# Reading the interface of a minibinder for a bacterial effector binding domain

The target was the effector binding domain of a bacterial transcription activator from Gammaproteobacteria, and the binder was a 92-residue miniprotein.

Target sequence: MDIRHNEGFSVTGFTVRTCNLSEQEASTAKIASLWQHFYQQASAHLEAQSSVYGVYSNYESDVSGKYDLTVGATSMSPDCLNGQVELAVPAGKYLVFSAKGEMPAAVINLWQEIWTYFADSDCLHKRAYSYDYERYLDDSSVEICIAID

Starting binder: RELELDDLGGVVVPIPPEDQRDVVREVERRLGVRSARRFGRAIVLKLEDGGVFVYLFPEGSYLAFSVNTENPEEYRRYLAILFEVLEAYLNR

In silico complex, binder last:
């Protein structure tokens, strides 16, 4: 993983507000339906230069509290979708974790690496809980950018 | 243990990350799927007249499924197969 100062960017997509506890119950889970909705609305309109993102933001506290998830893409006309939002992700300092391999296993394993890294009591970095995001570079490459203090 | 569809026709199942790949493979096998599209964390299992959307969320340790087809007979058949796989997993 690397420390990187990423420039700001915007994604067009859809947002839900949820928490990890709610996501463990079928009656309250929202994230899967969010991805399904984005796929149904957007998949025919994605261009070769469009990158798909999952952006975690608006944290109530840490990952144990409420947060927003925006599923969206860059380089997409907002007129292609119905009921969409635009989310501006600010420039900032990120710890960047990368993986190559078959999706979705690669991104799933990458999150496990990230959780292990920050759970270490000797970890040199502290999560800011401002913006964190998954950036899907292509069908087999992903970056996860974790905002740090 | 009983699986129920949510208001959007999907089902969310608590499955730890280490089991998720095997469950998806069994669904693929039982449905006779030959192709899939990757879409972020999701897999769309392609069928003759629709598909099965599969979402994996590592933070929540769950899979979510939805069956998308316009043919009511095929919808019921695919859903029945999906529920058989998921119930077998949950009862193991």
């Amino acid at each position: 993983m690397d420390i990187r100062h990423n420039e700001g960017f915007s994604v067009t997509g859809f947002t839900v507000r949820t928490c990890n506890l709610s996501e463990q119950e079928a009656s309250t889970a929202k994230i899967a339906s969010l991805w399904q909705h984005f796929y149904q609305q957007a998949s025919a309109h994605l261009e070769a230069q469009s990158s798909v993102y999952g952006v975690y933001s608006n944290y109530e506290s840490d990952v144990s509290g409420k947060y927003d998830l925006t599923v969206g893409a860059t380089s997409m006309s907002p007129d292609c979708l119905n009921g969409q939002v635009e989310l501006a992700v600010p420039a900032g300092k990120y710890l960047v974790f990368s993986a190559k391999g078959e999706m979705p296993a690669a991104v799933i394993n990458l999150w496990q690496e990230i959780w292990t890294y920050f759970a270490d009591s000797d970890c040199l970095h502290k999560r800011a809980y401002s913006y964190d995001y998954e950036r899907y570079l292509d069908d087999s490459s992903v970056e996860i950018c974790i905002a740090i203090d | 243990r009983e699986l129920e569809l949510d208001d959007l026709g999907g089902v969310v199942v608590p499955i730890p990350p280490e089991d998720q790949r095997d469950v998806v493979r069994e669904v693929e096998r039982r449905l006779g799927v030959r192709s899939a599209r990757r879409f972020g964390r999701a897999i769309v299992l392609k069928l003759e007249d629709g598909g099965v959307f599969v979402y994996l969320f590592p933070e929540g340790s769950y899979l979510a499924f939805s069956v998308n087809t316009e043919n009511p007979e095929e919808y019921r058949r695919y859903l029945a197969i999906l529920f058989e796989v998921l119930e077998a997993y949950l009862n193991r």

The site included two helical stretches of the target, roughly I31 to S43 and P104 to W115, along with strand residues such as Y56, E134 and Y136 and the loops around them. It offered aromatic and aliphatic surface interspersed with polar and acidic groups.

All structures and binding effects here were computed, not measured. Each candidate was made from, and compared with, the best design so far, called the template. Mutations always refer to the binder.

## Candidate 1: F39P

Binder F39, in strand 2, lay against target W35, F38, Y39, L46 and V52. Compared with the template, F39P produced looser predicted binding and was dropped. Proline kept only target Y39, which it touched and hydrogen-bonded through the backbone. Its small ring probably could not fill the hydrophobic space that phenylalanine had occupied.

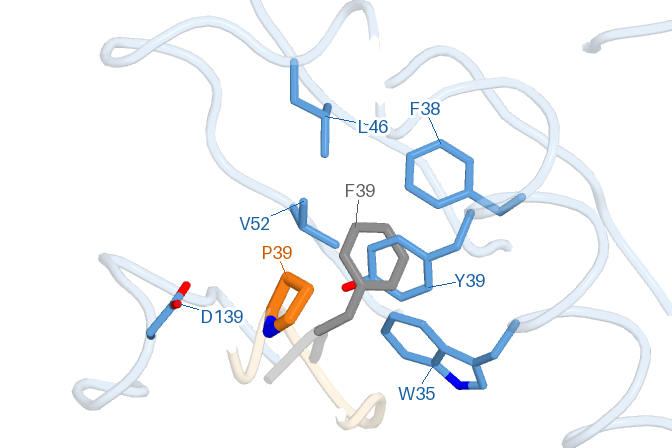
F39P near target W35, F38, Y39, L46 and V52, with the old side chain gray, the new one orange and target residues blue. Dashes in these pictures mark polar contacts in a single prediction; the text counts only contacts that most of the models share.

## Candidate 2: R37K, F39V, I43M, E59N

Binder R37 grazed target Y39, F39 sat in its hydrophobic patch, I43 met target P104, and E59 had no lasting partner. Against the template, this variant was predicted to bind more weakly and was set aside. The binder moved, V39 reached only target Y39, and the other new side chains made no stable contact. Shrinking position 39 was a plausible cause, though it was not isolated here.

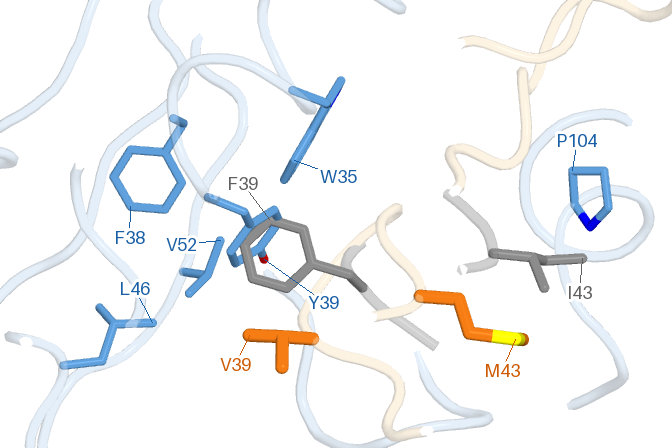
F39V and I43M with target W35, F38, Y39, L46, V52 and P104.

## Candidate 3: R38L, G60Y, N68S, L79M

Binder R38, in strand 2, formed a salt bridge with target E102 and a hydrogen bond to the M103 backbone. Loop residue G60 brushed target Q24, N68 brushed Q36 and Q40, and L79 did not engage the target. With these mutations included, the binder was expected to outbind the template, and it became the new template.

In an altered pose, L38 nestled against target M103, Y136 and D139, making a backbone-to-backbone hydrogen bond with D139. Binder Y60 lay along target N20, E23 and Q24 and hydrogen-bonded to N20 and Y67. Neither S68 nor M79 held a contact. The leucine's hydrophobic fit and the tyrosine's added reach may have outweighed the lost salt bridge, but their contributions could not be separated.

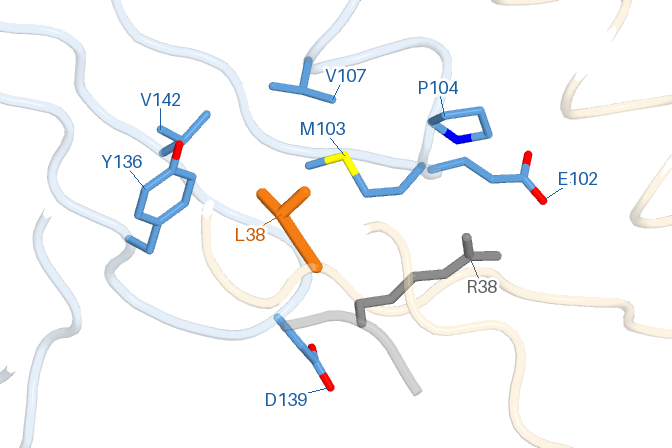
R38L among target E102, M103, Y136 and D139.

## Candidate 4: V12L, R25K, G40A, F57W

Binder V12 rested on target A26, G40 skimmed W35 and Y136, and F57 covered I31 and A32; R25 had no regular partner. In simulations of the complex, the variant was predicted to bind less favorably than the template and was not kept. A40 gained firmer contact with target W35 and Y136, and W57 met E23 and I31. However, the binder repositioned, L12 only grazed the target, and L38 lost target Y136. The added bulk may have disturbed the fit.

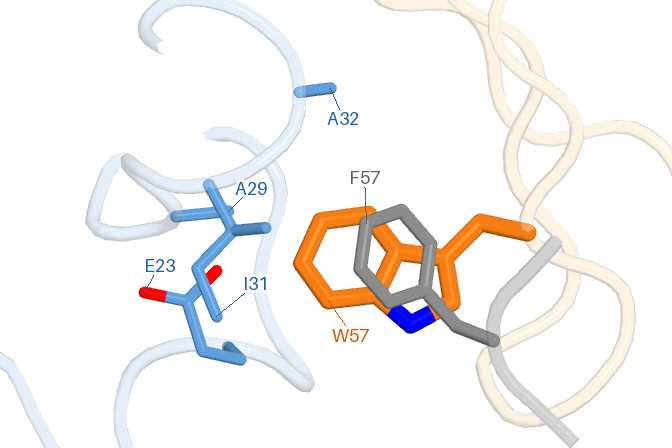
F57W beside target E23, A29, I31 and A32.

## Candidate 5: E59Y

Binder E59, in a loop, leaned against target W115. With E59Y in place, the binder was modelled to bind far worse, so glutamate stayed. Tyrosine touched target W111 and W115 and hydrogen-bonded to the W111 backbone. These attractive-looking contacts did not explain the result. Losing the negative charge might have mattered, although no salt bridge had been seen there.

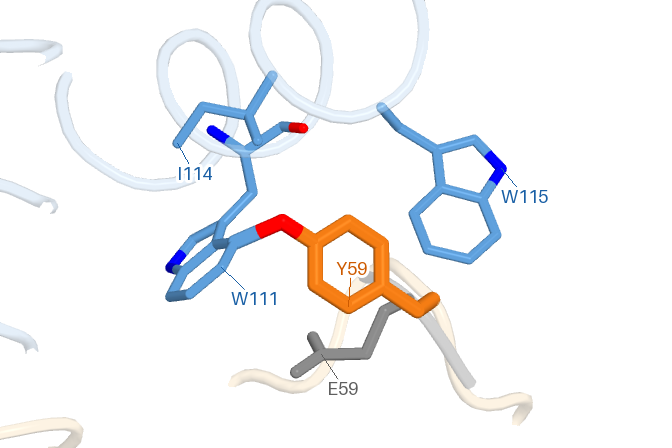
E59Y next to target W111, I114 and W115.

## Candidate 6: L3I, P17A, A36E, L38R

Binder L3 touched target H37, P17 brushed I108 and Q112, A36 met M103, and L38 lay against M103, Y136 and D139. Together, the mutations produced much looser predicted binding than the template and were discarded. No reliable bound arrangement emerged, so there were no new contacts to interpret. Placing charged residues beside target M103 may have been costly.

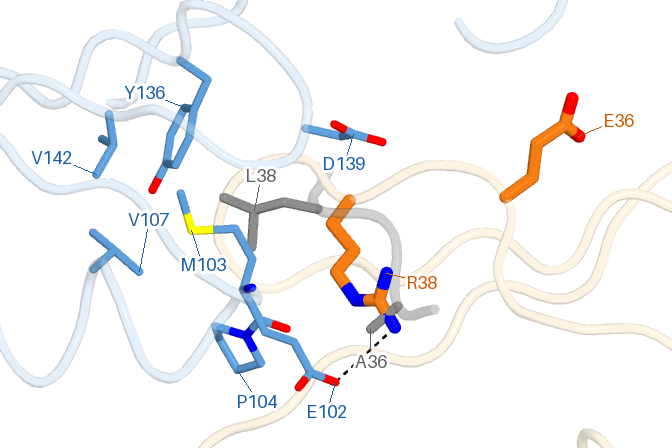
L38R and A36E near target E102, M103, Y136 and D139.

## Candidate 7: G10V

Binder G10, in strand 1, had no persistent contact with the target. Set against the template, the G10V variant was predicted to bind far more tightly, and it took over as template.

Valine settled against target Q36. Binder L8 traded target Q36 for H37, D6 gained a hydrogen bond to target S33, and E59 reached target W111. Beta-branched valine favors strands much more than flexible glycine does, so it probably steadied this edge of the binder as well as adding contact surface.

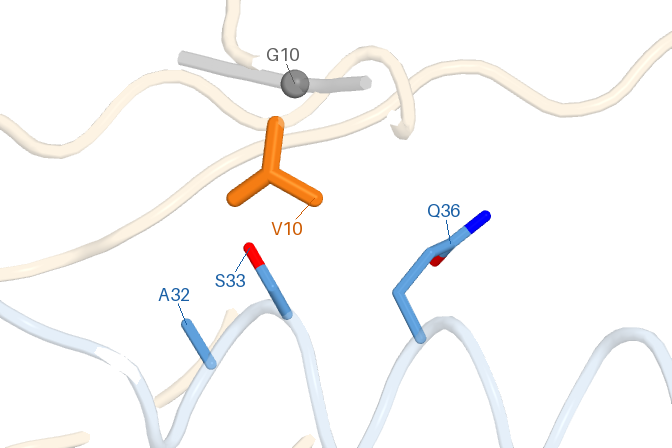
G10V near target A32, S33 and Q36, with the old binder laid onto the new pose.

## Candidate 8: L8F, L38R, E59Q, A80S

Binder L8 touched target S33 and H37, L38 held M103, Y136 and D139, and E59 lay against W111 and W115; A80 made no lasting contact. With this set included, the binder was expected to underperform the template by a wide margin, and it was rejected.

F8 kept the same partners, but R38 retained only target M103, and Q59 merely grazed I108. Binder R37 also lost its packing against target D139. Weakening the contacts at both 38 and 59 could account for the decline.

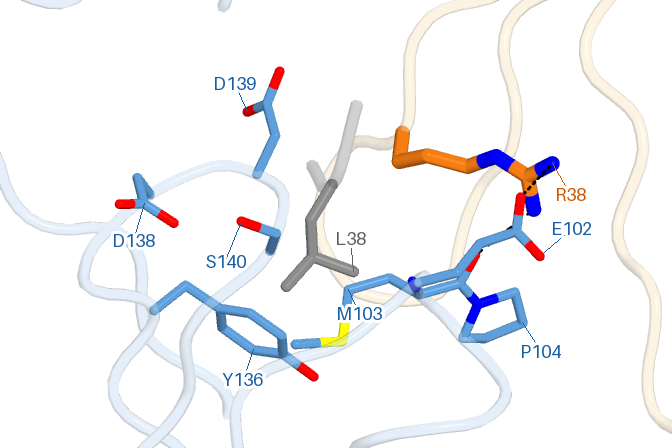
L38R with target M103, Y136, D138 and D139.

## Candidate 9: F53Y

Binder F53, in strand 4, rested against target Y39. In simulations, the F53Y variant showed less favorable predicted binding than the template, which was retained. Tyrosine still touched target Y39, but its hydroxyl found no hydrogen bond. Elsewhere, new backbone hydrogen bonds to target Y39 appeared, while binder F39 lost target F38 and P58 lost target I108. The substitution may have unsettled the surrounding packing.

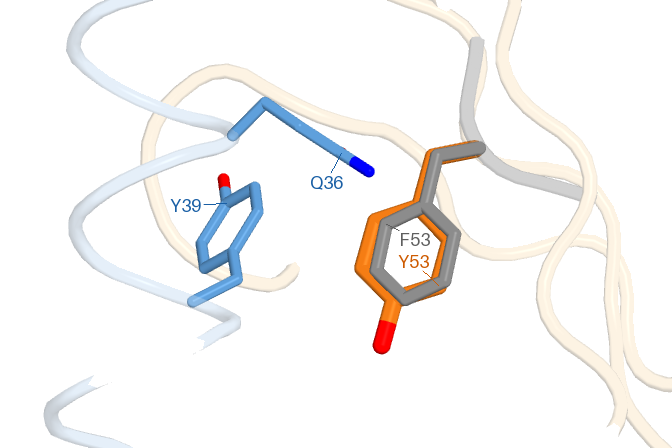
F53Y beside target Q36 and Y39.

## Candidate 10: F39P

In this template, binder F39 contacted target F38, Y39, S43 and L46. With proline in its place, the binder was predicted to bind far worse, and the mutation was again dropped. P39 touched target V52 and made a backbone hydrogen bond to Y39. Binder R37 lost its salt bridge to target D139, and L38 lost target Y136 and its backbone bond to D139. Beyond removing the aromatic ring, proline probably distorted strand 2.

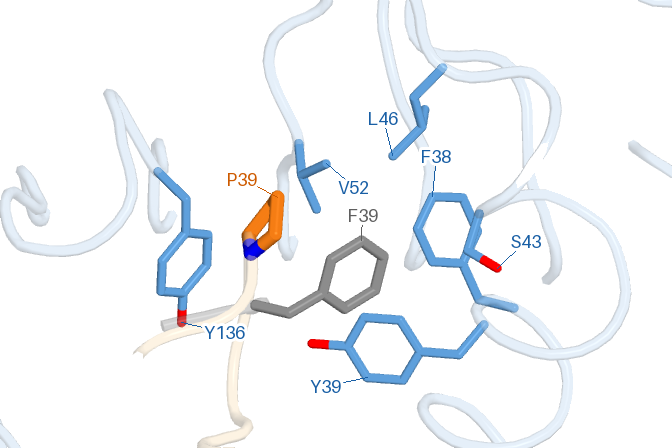
F39P among target F38, Y39, S43, L46 and V52.

## Candidate 11: R37N, L38T, F53I, E59W

Binder R37 formed a salt bridge with target D139, L38 lay against M103, Y136 and D139, F53 met Y39, and E59 touched W111 and W115. Versus the template, the variant was computed to bind much more weakly and went no further.

N37 lost the salt bridge. T38 kept target M103 and hydrogen-bonded to the D139 backbone but no longer reached Y136, while W59 left the tryptophans for target I108. Binder I53 added contacts with target Q36 and Q40, apparently too little to compensate.

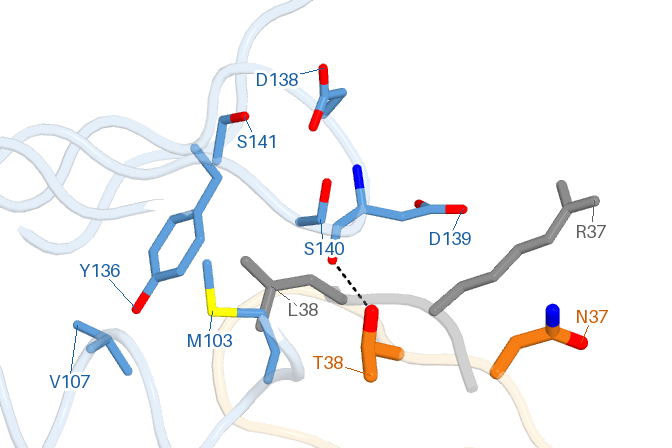
L38T and R37N near target M103, Y136 and D139.

## Candidate 12: Q20W, R37N, R41F, P58T

Binder Q20 skimmed target I108, R37 paired with D139, and P58 sat against I108 and W111. Binder R41 lay against target W35 and W111, with a hydrogen bond to Y56 and a salt bridge to E134. With these mutations, the binder was expected to fall far short of the template, and none was kept.

The complex could not be modelled with confidence. Phenylalanine cannot reproduce arginine's polar interactions, making R41F a reasonable suspect, but R37N also removed a salt-bridging side chain.

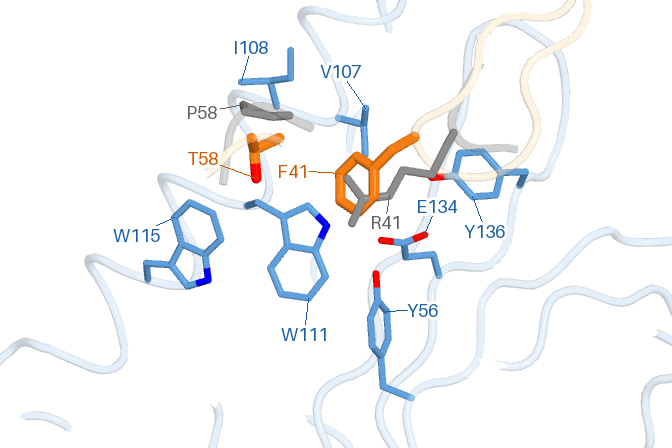
R41F and P58T with target Y56, I108, W111 and E134.

## Candidate 13: V12K

Binder V12, in strand 1, touched target A26. In complex with the target, the V12K variant was computed to bind less favorably than the template, so valine remained. Lysine reached target A26 and A29, neither of which could complement its charge. Like the leucine tried earlier, it lacks beta branching and may have supported the strand less well.

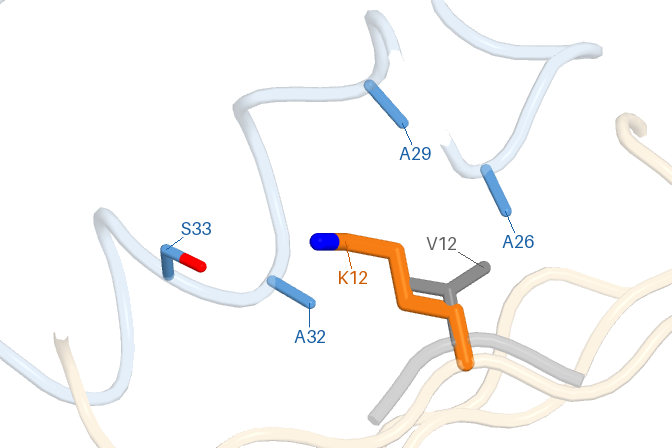
V12K near target A26, A29, A32 and S33.

## Candidate 14: V13A

Binder V13, also in strand 1, had no consistent target partner. With V13A in place, the binder was predicted to bind worse, and the template stood. Alanine made no contact either, but binder L8 lost target H37. The effect was probably indirect, through weaker support for the strand and its neighboring loop.

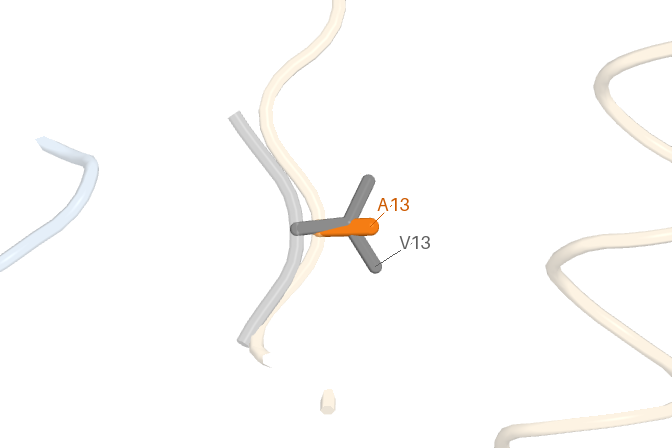
V13A, with no target residue close enough to be drawn.

## Candidate 15: R37K

Binder R37 lay against target D139 and formed a salt bridge with it. Compared with the template, R37K produced roughly equivalent predicted binding and was not adopted. Lysine preserved both interactions, suggesting that either long, positively charged side chain could serve.

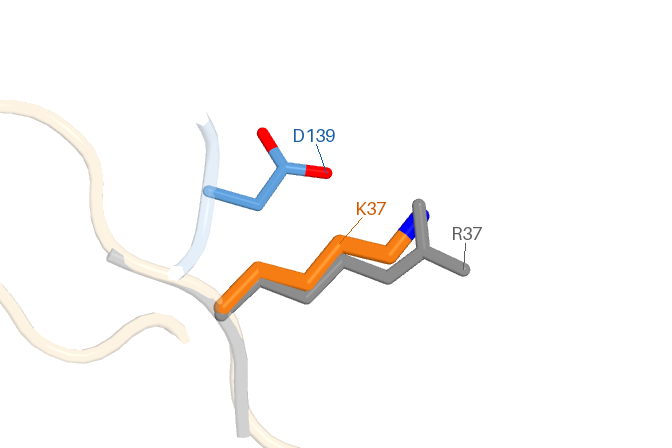
R37K beside target D139.

## Candidate 16: E2N

Binder E2, in the N-terminal loop, did not engage the target. The E2N variant and the template were predicted to bind about the same, so the template was unchanged. Asparagine also stayed out of contact, consistent with a position that contributed little.

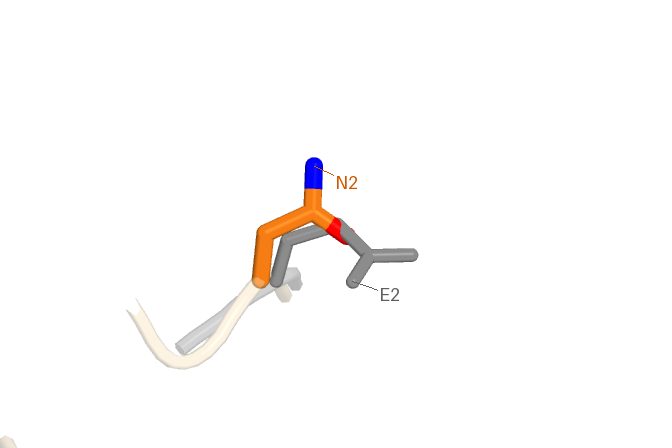
E2N, with no target residue near enough to be drawn.

## The best design

Candidate 7 was the best overall, carrying G10V, R38L, G60Y, N68S and L79M. It was predicted to bind far better than the starting design, with a confidently modelled interface.

Final binder: RELELDDLGVVVVPIPPEDQRDVVREVERRLGVRSARLFGRAIVLKLEDGGVFVYLFPEYSYLAFSVSTENPEEYRRYMAILFEVLEAYLNR

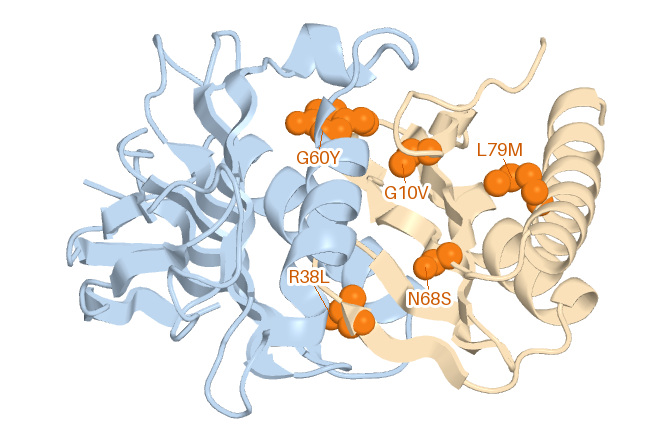
The whole final complex, with the target pale blue, the binder pale orange and side chains that differ from the start as orange spheres.

## What this target wants from a binder

The predictions favored a strand 2 with arginine or lysine at 37 for target D139, leucine at 38 for target M103 and Y136, and phenylalanine at 39 for the patch around target F38, Y39 and L46. Nearby, binder R41 joined aromatic packing to polar bonds with target Y56 and E134, although it was never tested alone.

Along the target's helices, they favored valine at binder position 10 against Q36, phenylalanine at 53 against Y39, and glutamate at 59 beside W111 and W115. Binder Y60 added hydrogen bonds to target N20 and Y67, but arrived as part of a group. Valines at 12 and 13 were also preferred, the latter without touching the target.

The predictions argued against proline at 39, tyrosine at 53 or 59, lysine at 12 and alanine at 13. Combinations that replaced L38 with a polar residue or removed R41 also fared poorly. Extra contacts alone did not ensure better predicted binding, and the clearest gain from a single mutation came from a small, strand-favoring side chain where there had been none.